Acyl-CoA thioesterase, here from a member of the Bacillota, presents the binder with a patch built from one face of a helix, a neighboring strand and nearby loops. Part of the patch is greasy and much of the rest is acidic. The binder is a nanobody, which reaches the patch through its three CDR loops. Structures and effects alike were computed from modelled interfaces, not measured by experiment.

Target, acyl-CoA thioesterase: MIMTKRWQDSYTEQVQILMPEHINGANRLFGGRLLSWIDVVAAVTARRHSGYDVTTACVDHLQFLGPAHMNDTVLLTGRITWTGRTSMEVRVDTYTETRGVRKHVNRAYLVMVAIDENETPVKVPSLLIETEEDKAEWEAAEKRKEERNRKRAEG

Starting nanobody: EVQLVESGGGLVQAGDSLRLSCTASGRTLSIRAMAWFRQAPGKEREFVSVIRWLDGSTDYADSVRGRFSISADSAKNTVYLQMNSLKPEDTAVYYCAVRLNFSFRLSRREGSYDHWGQGTQVTVSS

Backbone model:
């Protein structure tokens, strides 16, 4: 049984080409379309880490940082930043790419929960913290978790 | 939040067809799947059909497979249930439900759905 995994073990990339059906009349990517792509990348990343099907518990810090144009290449990347007992945080970065020039346009954090065939949460492997960047990502994820908990208690 | 309004229910005869619709309003960008459930008098509510917003994948309860068809119009945030070859056993209140959390799974379980409509009555007479 694998008790600990590296974020690189589950790292996920997805490539899309922006088509007319993806862009609204103001030359902006439909938010629902982008969220769908983000959901899939996050779910695949979390499924690779946990070895189980997953479901999204929440989406945090969804930011759209720039315009998107038809025929841009869109790259989405997913990596695990943090793990709890049955949950995982996945950071999904979205880039547009034109003639080899990549521009960062969105970053989202999704909390995913591993589930069995009865949709009951199951334990996931721990995340190995290897670098200062890994540690920084973990600490930032813990702050995001604390803020979510604080808002839930206030609300 | 997401609000759901069902319509299209009514009284029909066995063998007839009926089309239900359910329109979502509010924070509809969060929609990931929409489903139909039904509850006959004295029975527990049961799964009928589901469609996943991402790719249009569908699932059906065995009792309705081949007779009922679920479809969606994402531009209108509306799901439809086309019910053909209706039987008295199809008599029930039909509920629309929405799932806001993504999953690869097309869940048949009530607990997987976050918001529910008030229901629309379908009565199939002999």
């Amino acid at each position: 049984m694998i008790m600990t995994k590296r974020w690189q073990d589950s790292y996920t990339e997805q490539v899309q080409i922006l088509m007319p059906e993806h862009i609204n009349g103001a030359n902006r990517l439909f938010g629902g379309r982008l969220l769908s792509w983000i959901d899939v990348v996050a779910a695949v990343t979390a499924r690779r880490h946990s070895g189980y099907d997953v479901t999204t518990a929440c989406v945090d810090h969804l930011q759209f940082l720039g315009p998107a144009h038809m025929n841009d290449t869109v790259l989405l990347t997913g990596r695990i930043t943090w793990t709890g007992r049955t949950s995982m945080e996945v950071r999904v970065d979205t880039y547009t790419e034109t003639r080899g020039v990549r521009k960062h346009v969105n970053r989202a954090y999704l909390v995913m929960v591993a589930i069995d065939e009865n949709e009951t949460p199951v334990k996931v492997p721990s995340l190995l913290i290897e670098t200062e960047e890994d540690k920084a990502e973990w600490e930032a994820a813990e702050k995001r978790k604390e803020e979510r908990n604080r808002k839930r208690a206030e609300g | 939040e997401v609000q759901l309004v069902e319509s299209g229910g009514g009284l029909v005869q066995a063998g007839d067809s009926l089309r239900l619709s359910c329109t979502a309003s509010g924070r509809t960008l969060s929609i990931r799947a929409m489903a139909w459930f039904r509850q006959a008098p004295g029975k527990e509510r049961e799964f009928v059909s589901v469609i996943r917003w991402l790719d249009g994948s569908t699932d059906y309860a065995d009792s309705v497979r081949g007779r009922f068809s679920i479809s969606a119009d994402s531009a209108k945030n509306t799901v439809y249930l086309q019910m053909n070859s209706l039987k008295p056993e199809d008599t029930a209140v039909y509920y629309c439900a929405v799932r806001l959390n993504f999953s690869f799974r097309l869940s048949r379980r009530e607990g997987s759905y976050d918001h529910w409509g008030q229901g629309t009555q379908v009565t199939v007479s002999s």

Residues are numbered sequentially along each chain, not by an antibody scheme. On the target, the helix offers L35, D39, V40, A43, V44 and R47, the strand offers V54, T55 and T56, and the loops offer D53, I115, D116, E117, N118 and E119. In the starting model, the binder's F102 and F104 lay against the helix, while its R32, R99, R105 and R109 formed salt bridges with target acids. Each round below altered the parent, meaning the best design up to that point.

## Round 1: L54F

Against the thioesterase, the L54F form was predicted to perform better than the parent, and it became the new parent. Position 54 is in CDR2, where the binder's leucine had rested against the target's V40. Phenylalanine kept that contact. Its larger hydrophobic surface probably suits this greasy spot, although the listed contact itself did not change.

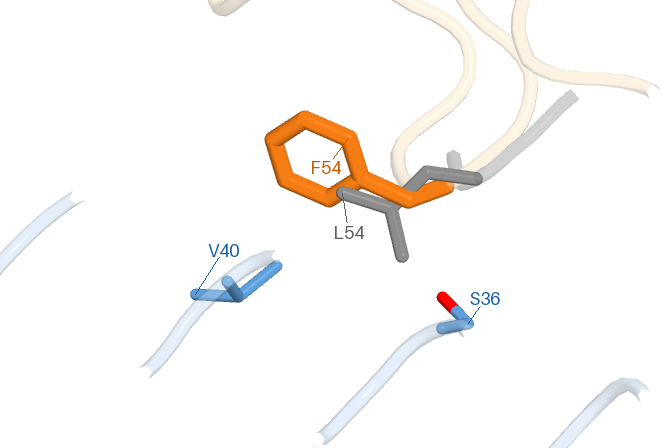
Close-up of L54F near the target's S36 and V40, with the old side chain gray, the new one orange and the target's residues blue. Each close-up shows one of several predicted models, with close polar atoms joined by dashes; the description keeps to bonds found in a majority of the models.

## Round 2: R32Y

Here R32Y was examined, and predicted binding to the target was diminished by it, so R32 stayed. This CDR1 arginine packed against the target's D39 and formed a salt bridge with it. Tyrosine still packed there and made a hydrogen bond to D39, but it carries no positive charge to pair with the acid, which is the likely reason for the loss.

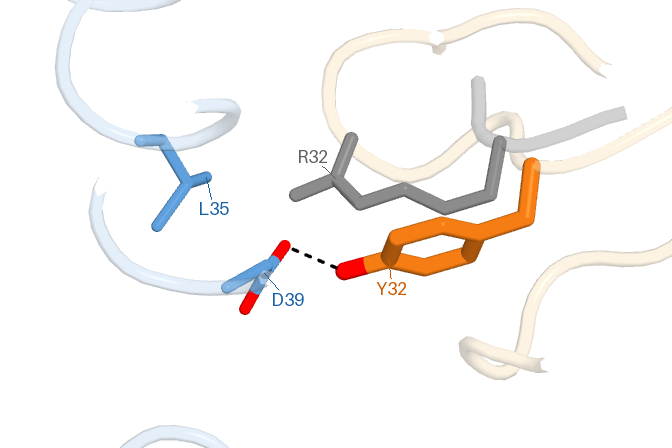
Close-up of R32Y beside the target's L35 and D39.

## Round 3: F102V

Entry: F102V, binder against the thioesterase; the prediction was a large regression from the parent, which was kept. F102, in CDR3, lay on the target's D39, V40 and A43, while its backbone hydrogen-bonded to T55 and T56. The model could not place V102 dependably. Valine is also hydrophobic but much smaller, so it may cover too little of the helix.

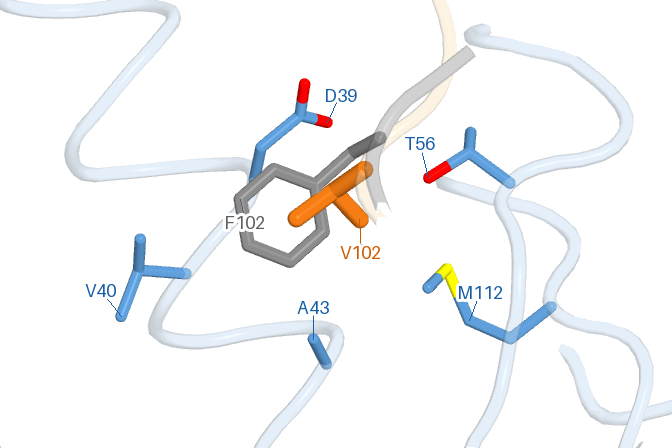
Close-up of F102V with the target's D39, V40, A43, T56 and M112.

## Round 4: L29Q

It was through L29Q that the binder was modified next, and its predicted affinity for the target held steady. The parent was left as it was. L29, in CDR1, had packed against the target's G32, and Q29 made only faint contact with G31 and L35. This position seems to lie at the margin of the interface, where trading a greasy side chain for a polar one cost little.

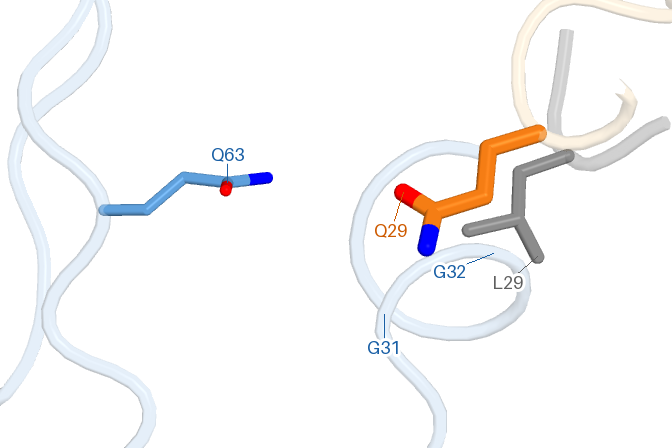
Close-up of L29Q and the target's G31, G32 and Q63.

## Round 5: F102E

With F102E in place, the binder was predicted to underperform the parent by a wide margin, and the substitution was dropped. The parent's phenylalanine covered the target's D39, V40 and A43, but glutamate had no reliable placement in the model. A negative charge so near the target's D39 would probably be repelled, and it is a poor match for V40 and A43.

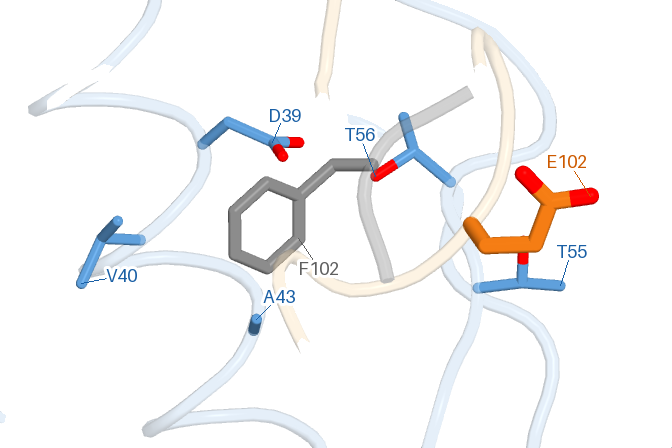
Close-up of F102E facing the target's D39, V40, A43, T55 and T56.

## Round 6: F102S/S103L/F104D

Against the thioesterase, the F102S/S103L/F104D form was predicted to perform far worse than the parent, which remained in use. All three positions are in CDR3. F102 covered the target's D39, V40 and A43, F104 covered A43, V44 and R47, and S103 only grazed V54 and T55. None of the replacements could be positioned with confidence. Replacing two phenylalanines with polar side chains probably stripped away hydrophobic cover, but the round cannot divide the blame among the three.

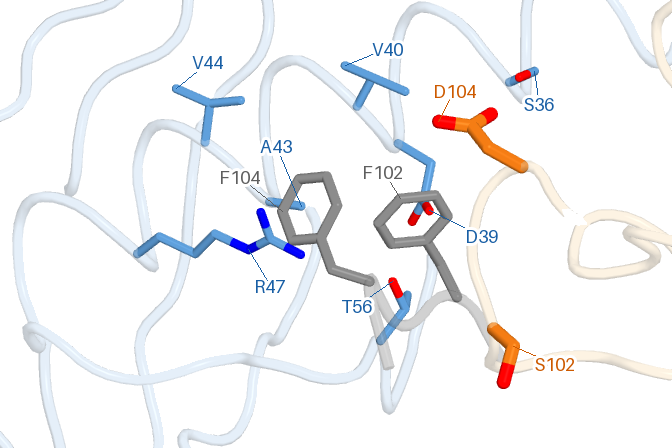
Close-up of F102S and F104D over the target's S36, D39, V40, A43, V44, R47 and T56.

## Round 7: S107R

Here S107R was examined, and predicted binding to the target was enhanced by it, so it joined L54F in the parent. The CDR3 serine had made only slight contact with the target's E119. R107 formed a salt bridge with D53, hydrogen-bonded to the backbone of E117 and packed against E119. Its positive charge likely suits this acidic stretch. The binder's R105 gave up its packing on D53 and I115 but kept its salt bridge with D53.

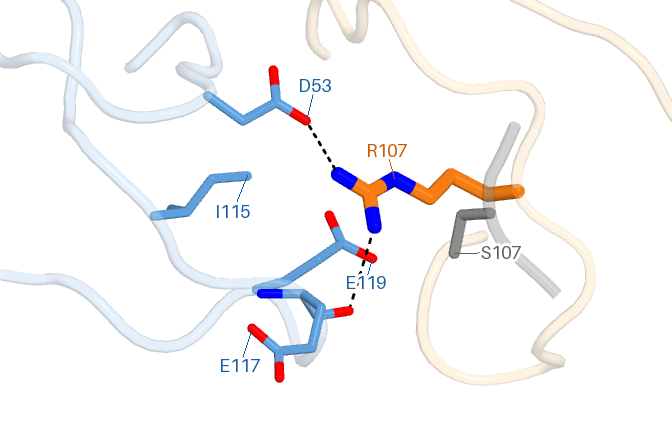
Close-up of S107R among the target's D53, I115, E117 and E119.

## Round 8: S103R

Entry: S103R, binder against the thioesterase; the prediction was a steep regression from the parent, which carried on unchanged. S103 had done little beyond touching the target's V54. R103 gained salt bridges with D53 and E119, yet R105 and R107 both lost theirs with D53. One inference is that another arginine here competes with its neighbors for the same acids instead of adding to them.

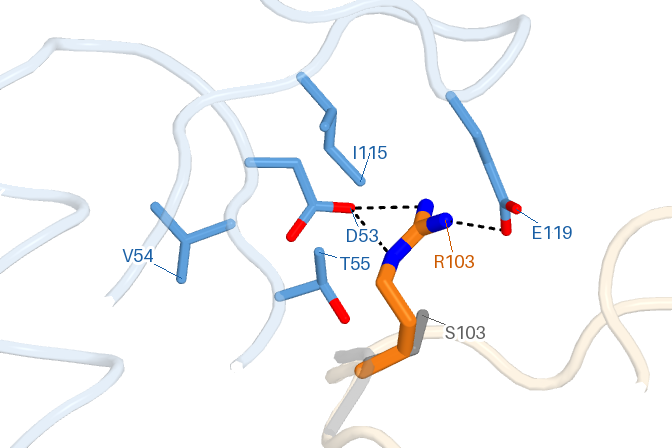
Close-up of S103R with the target's D53, V54, T55, I115 and E119.

## Round 9: R107Y

It was through R107Y that the binder was modified, and its predicted affinity for the target fell sharply, so R107 was retained. Tyrosine still packed against the target's E119, but the salt bridge with D53 and the hydrogen bond to the backbone of E117 were gone. Lacking a positive charge, it could not replace that salt bridge. New contacts from the binder's R105 to D53, D116 and E117 evidently did not compensate.

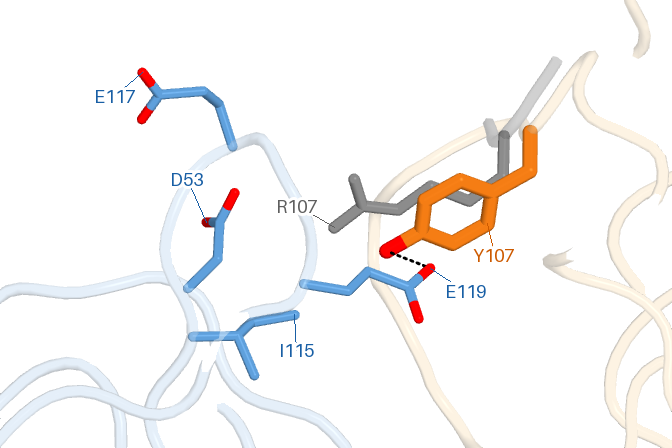
Close-up of R107Y near the target's D53, I115, E117 and E119.

## Round 10: S112Y

With S112Y in place, the binder was predicted to underperform the parent by a large margin, and serine was kept. S112, late in CDR3, hydrogen-bonded to the target's E119. Y112 barely reached that residue, and the binder's R107 lost both its salt bridge with D53 and its packing on E119. The bulk of tyrosine may have disturbed this crowded corner.

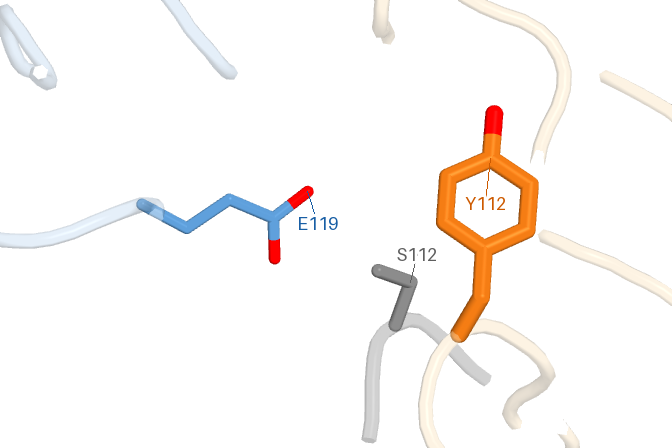
Close-up of S112Y and the target's E119.

## Round 11: R32Y

Against the thioesterase, the R32Y form, now tried in the parent carrying S107R, was predicted to perform worse than that parent. Arginine stayed. As before, a salt bridge with the target's D39 gave way to a hydrogen bond while the packing survived. The loss of positive charge again seems the simplest explanation.

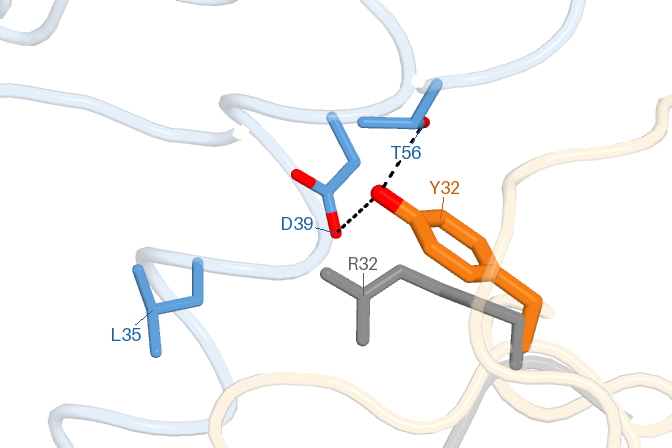
Close-up of R32Y, in the parent with S107R, beside the target's L35, D39 and T56.

## Round 12: F102Y/R105F/S112Y

Here F102Y/R105F/S112Y was examined, and predicted binding to the target was greatly diminished by the set. The parent stood. In it, F102 covered the target's D39, V40 and A43, R105 formed a salt bridge with D53, and S112 hydrogen-bonded to E119. No replacement had a trustworthy position. S112Y had already been predicted to do great harm alone, so this round says little about the other two.

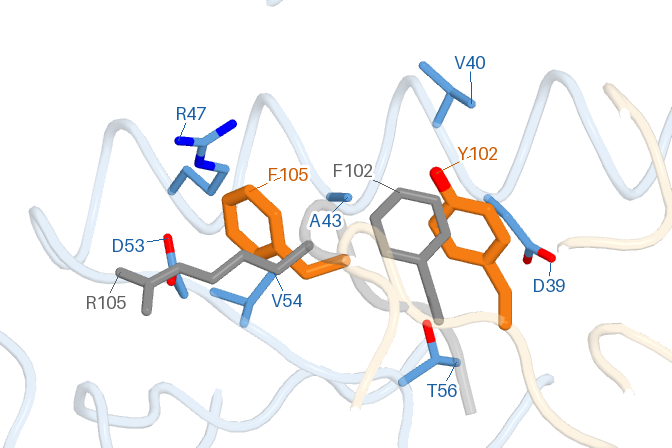
Close-up of F102Y and R105F with the target's D39, V40, A43, R47, D53, V54 and T56.

## Round 13: R99Q

Entry: R99Q, binder against the thioesterase; the prediction was a marked regression from the parent, which was kept. The CDR3 arginine hydrogen-bonded to the target's T55 and formed a salt bridge with E119. Glutamine held no lasting contact with the target. It is polar but neutral, so it could not restore the charge pairing. The binder's R107 also moved its salt bridge from D53 to E119.

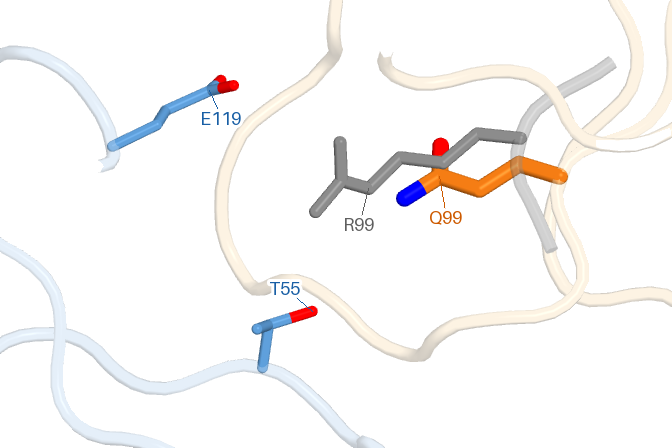
Close-up of R99Q near the target's T55 and E119.

## Round 14: S112I

It was through S112I that the binder was modified, and its predicted affinity for the target fell, so the parent kept S112. The serine's hydrogen bond to the target's E119 disappeared, leaving I112 just brushing that residue. The isoleucine side chain cannot hydrogen-bond, which makes it an unlikely partner for an acid. A new salt bridge between the binder's R107 and E119 did not rescue the prediction.

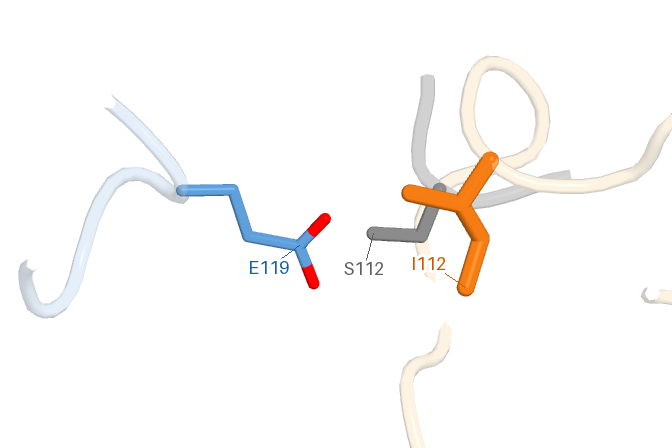
Close-up of S112I and the target's E119.

## Round 15: F102W

With F102W in place, the binder was predicted to underperform the parent, and phenylalanine remained. W102 kept the packing on the target's D39, V40 and A43 and the backbone hydrogen bonds to T55 and T56. The binder's F104 even gained packing on D53. The contacts therefore do not explain this result.

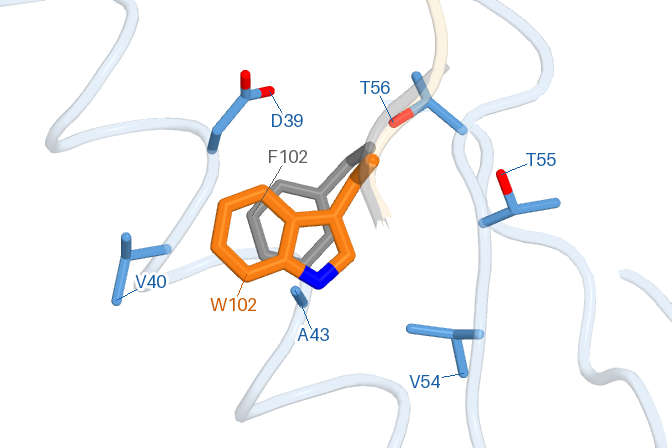
Close-up of F102W over the target's D39, V40, A43, V54, T55 and T56.

## Round 16: L29I/F102I/R105H

Against the thioesterase, the L29I/F102I/R105H form was predicted to perform better than the parent, and all three substitutions were carried forward. I29 packed against the target's G32. I102 still covered D39, V40 and A43 and added T55, plausibly because it remained hydrophobic. H105 gave up the salt bridge with D53 but packed on it, with a backbone hydrogen bond to the same residue. R99 lost its hydrogen bond to T55, and R109 its salt bridge with E119. Which substitution helped cannot be told from the set.

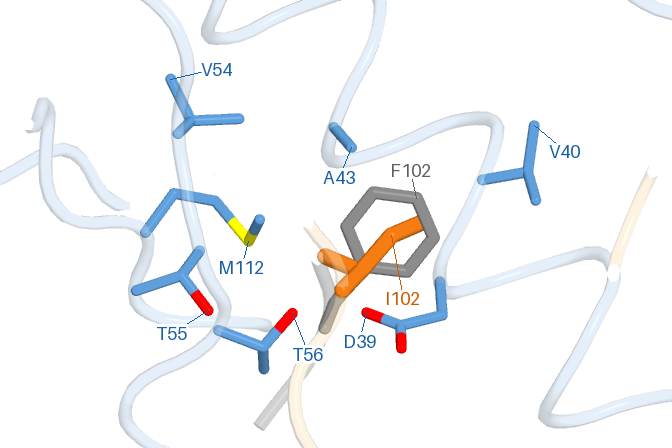
Close-up of F102I with the target's D39, V40, A43, V54, T55, T56 and M112.

## Round 17: R32Y/F104Y/R107L

Here R32Y/F104Y/R107L was examined, and predicted binding to the target was severely diminished by it, so the parent was unchanged. R32 and R107 had formed salt bridges with the target's D39 and D53, and F104 had covered A43, V44, R47 and V54. The model settled on no clear position for any replacement. Removing two positive charges facing acids probably contributed, while the share due to F104Y is unknown.

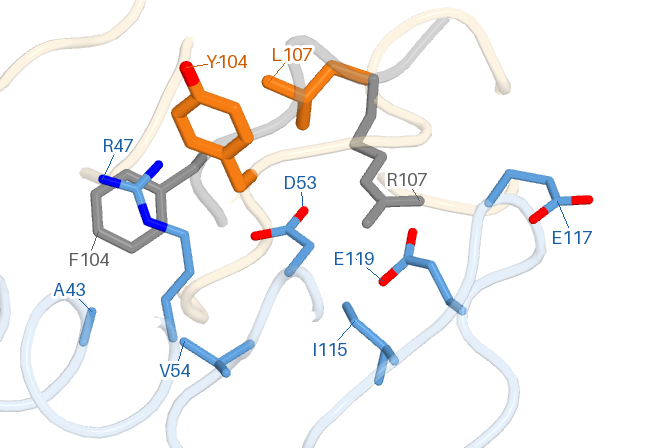
Close-up of F104Y and R107L, laid onto the earlier design's pose, with the target's A43, R47, D53, V54, I115, E117 and E119.

## Round 18: S103F

Entry: S103F, binder against the thioesterase; the prediction was a regression from the parent, and serine stayed. Both S103 and F103 made only slight contact with the target's D53 and V54, so the larger aromatic ring found no new hold. The binder's R107 lost its packing on E119, but that alone hardly accounts for the result.

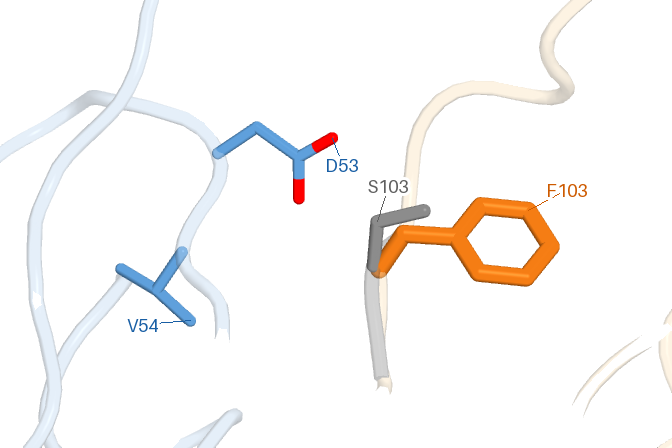
Close-up of S103F near the target's D53 and V54.

## The final design

The best design was the one from round 16, which carries L29I, L54F, F102I, R105H and S107R. It was predicted to bind far better than the starting nanobody.

Final nanobody: EVQLVESGGGLVQAGDSLRLSCTASGRTISIRAMAWFRQAPGKEREFVSVIRWFDGSTDYADSVRGRFSISADSAKNTVYLQMNSLKPEDTAVYYCAVRLNISFHLRRREGSYDHWGQGTQVTVSS

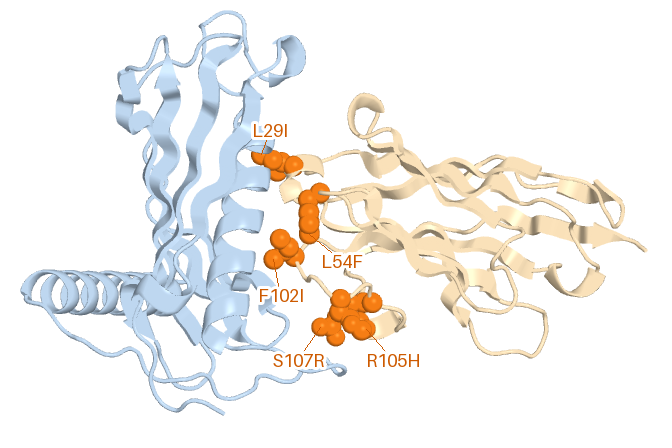
The whole final complex, with the target pale blue, the binder pale orange and the side chains that differ from the start shown as orange spheres.

## What this target wants from a binder

The predictions favor a hydrophobic center ringed by positive charge. Over the target's V40, A43 and V44, binder positions 54, 102 and 104 carry the greasy contacts. Phenylalanine was favored over leucine at 54. Position 102 did well with phenylalanine, and with isoleucine as part of a set, but valine, glutamate and tryptophan each lost ground. Position 104 is best left as phenylalanine, although its replacements were only tried in company.

Around that center, arginine is favored at 32, facing D39, at 99, facing E119, and at 107, facing D53. Neutral replacements tested alone at these positions were all predicted to weaken binding. More charge is not automatically better, since arginine at 103 was strongly disfavored, and small serine is the safer choice there. Serine also suits 112, where it hydrogen-bonds to E119 and bulkier residues fared worse. Histidine at 105 and isoleucine at 29 came in a successful set, so their separate value remains open.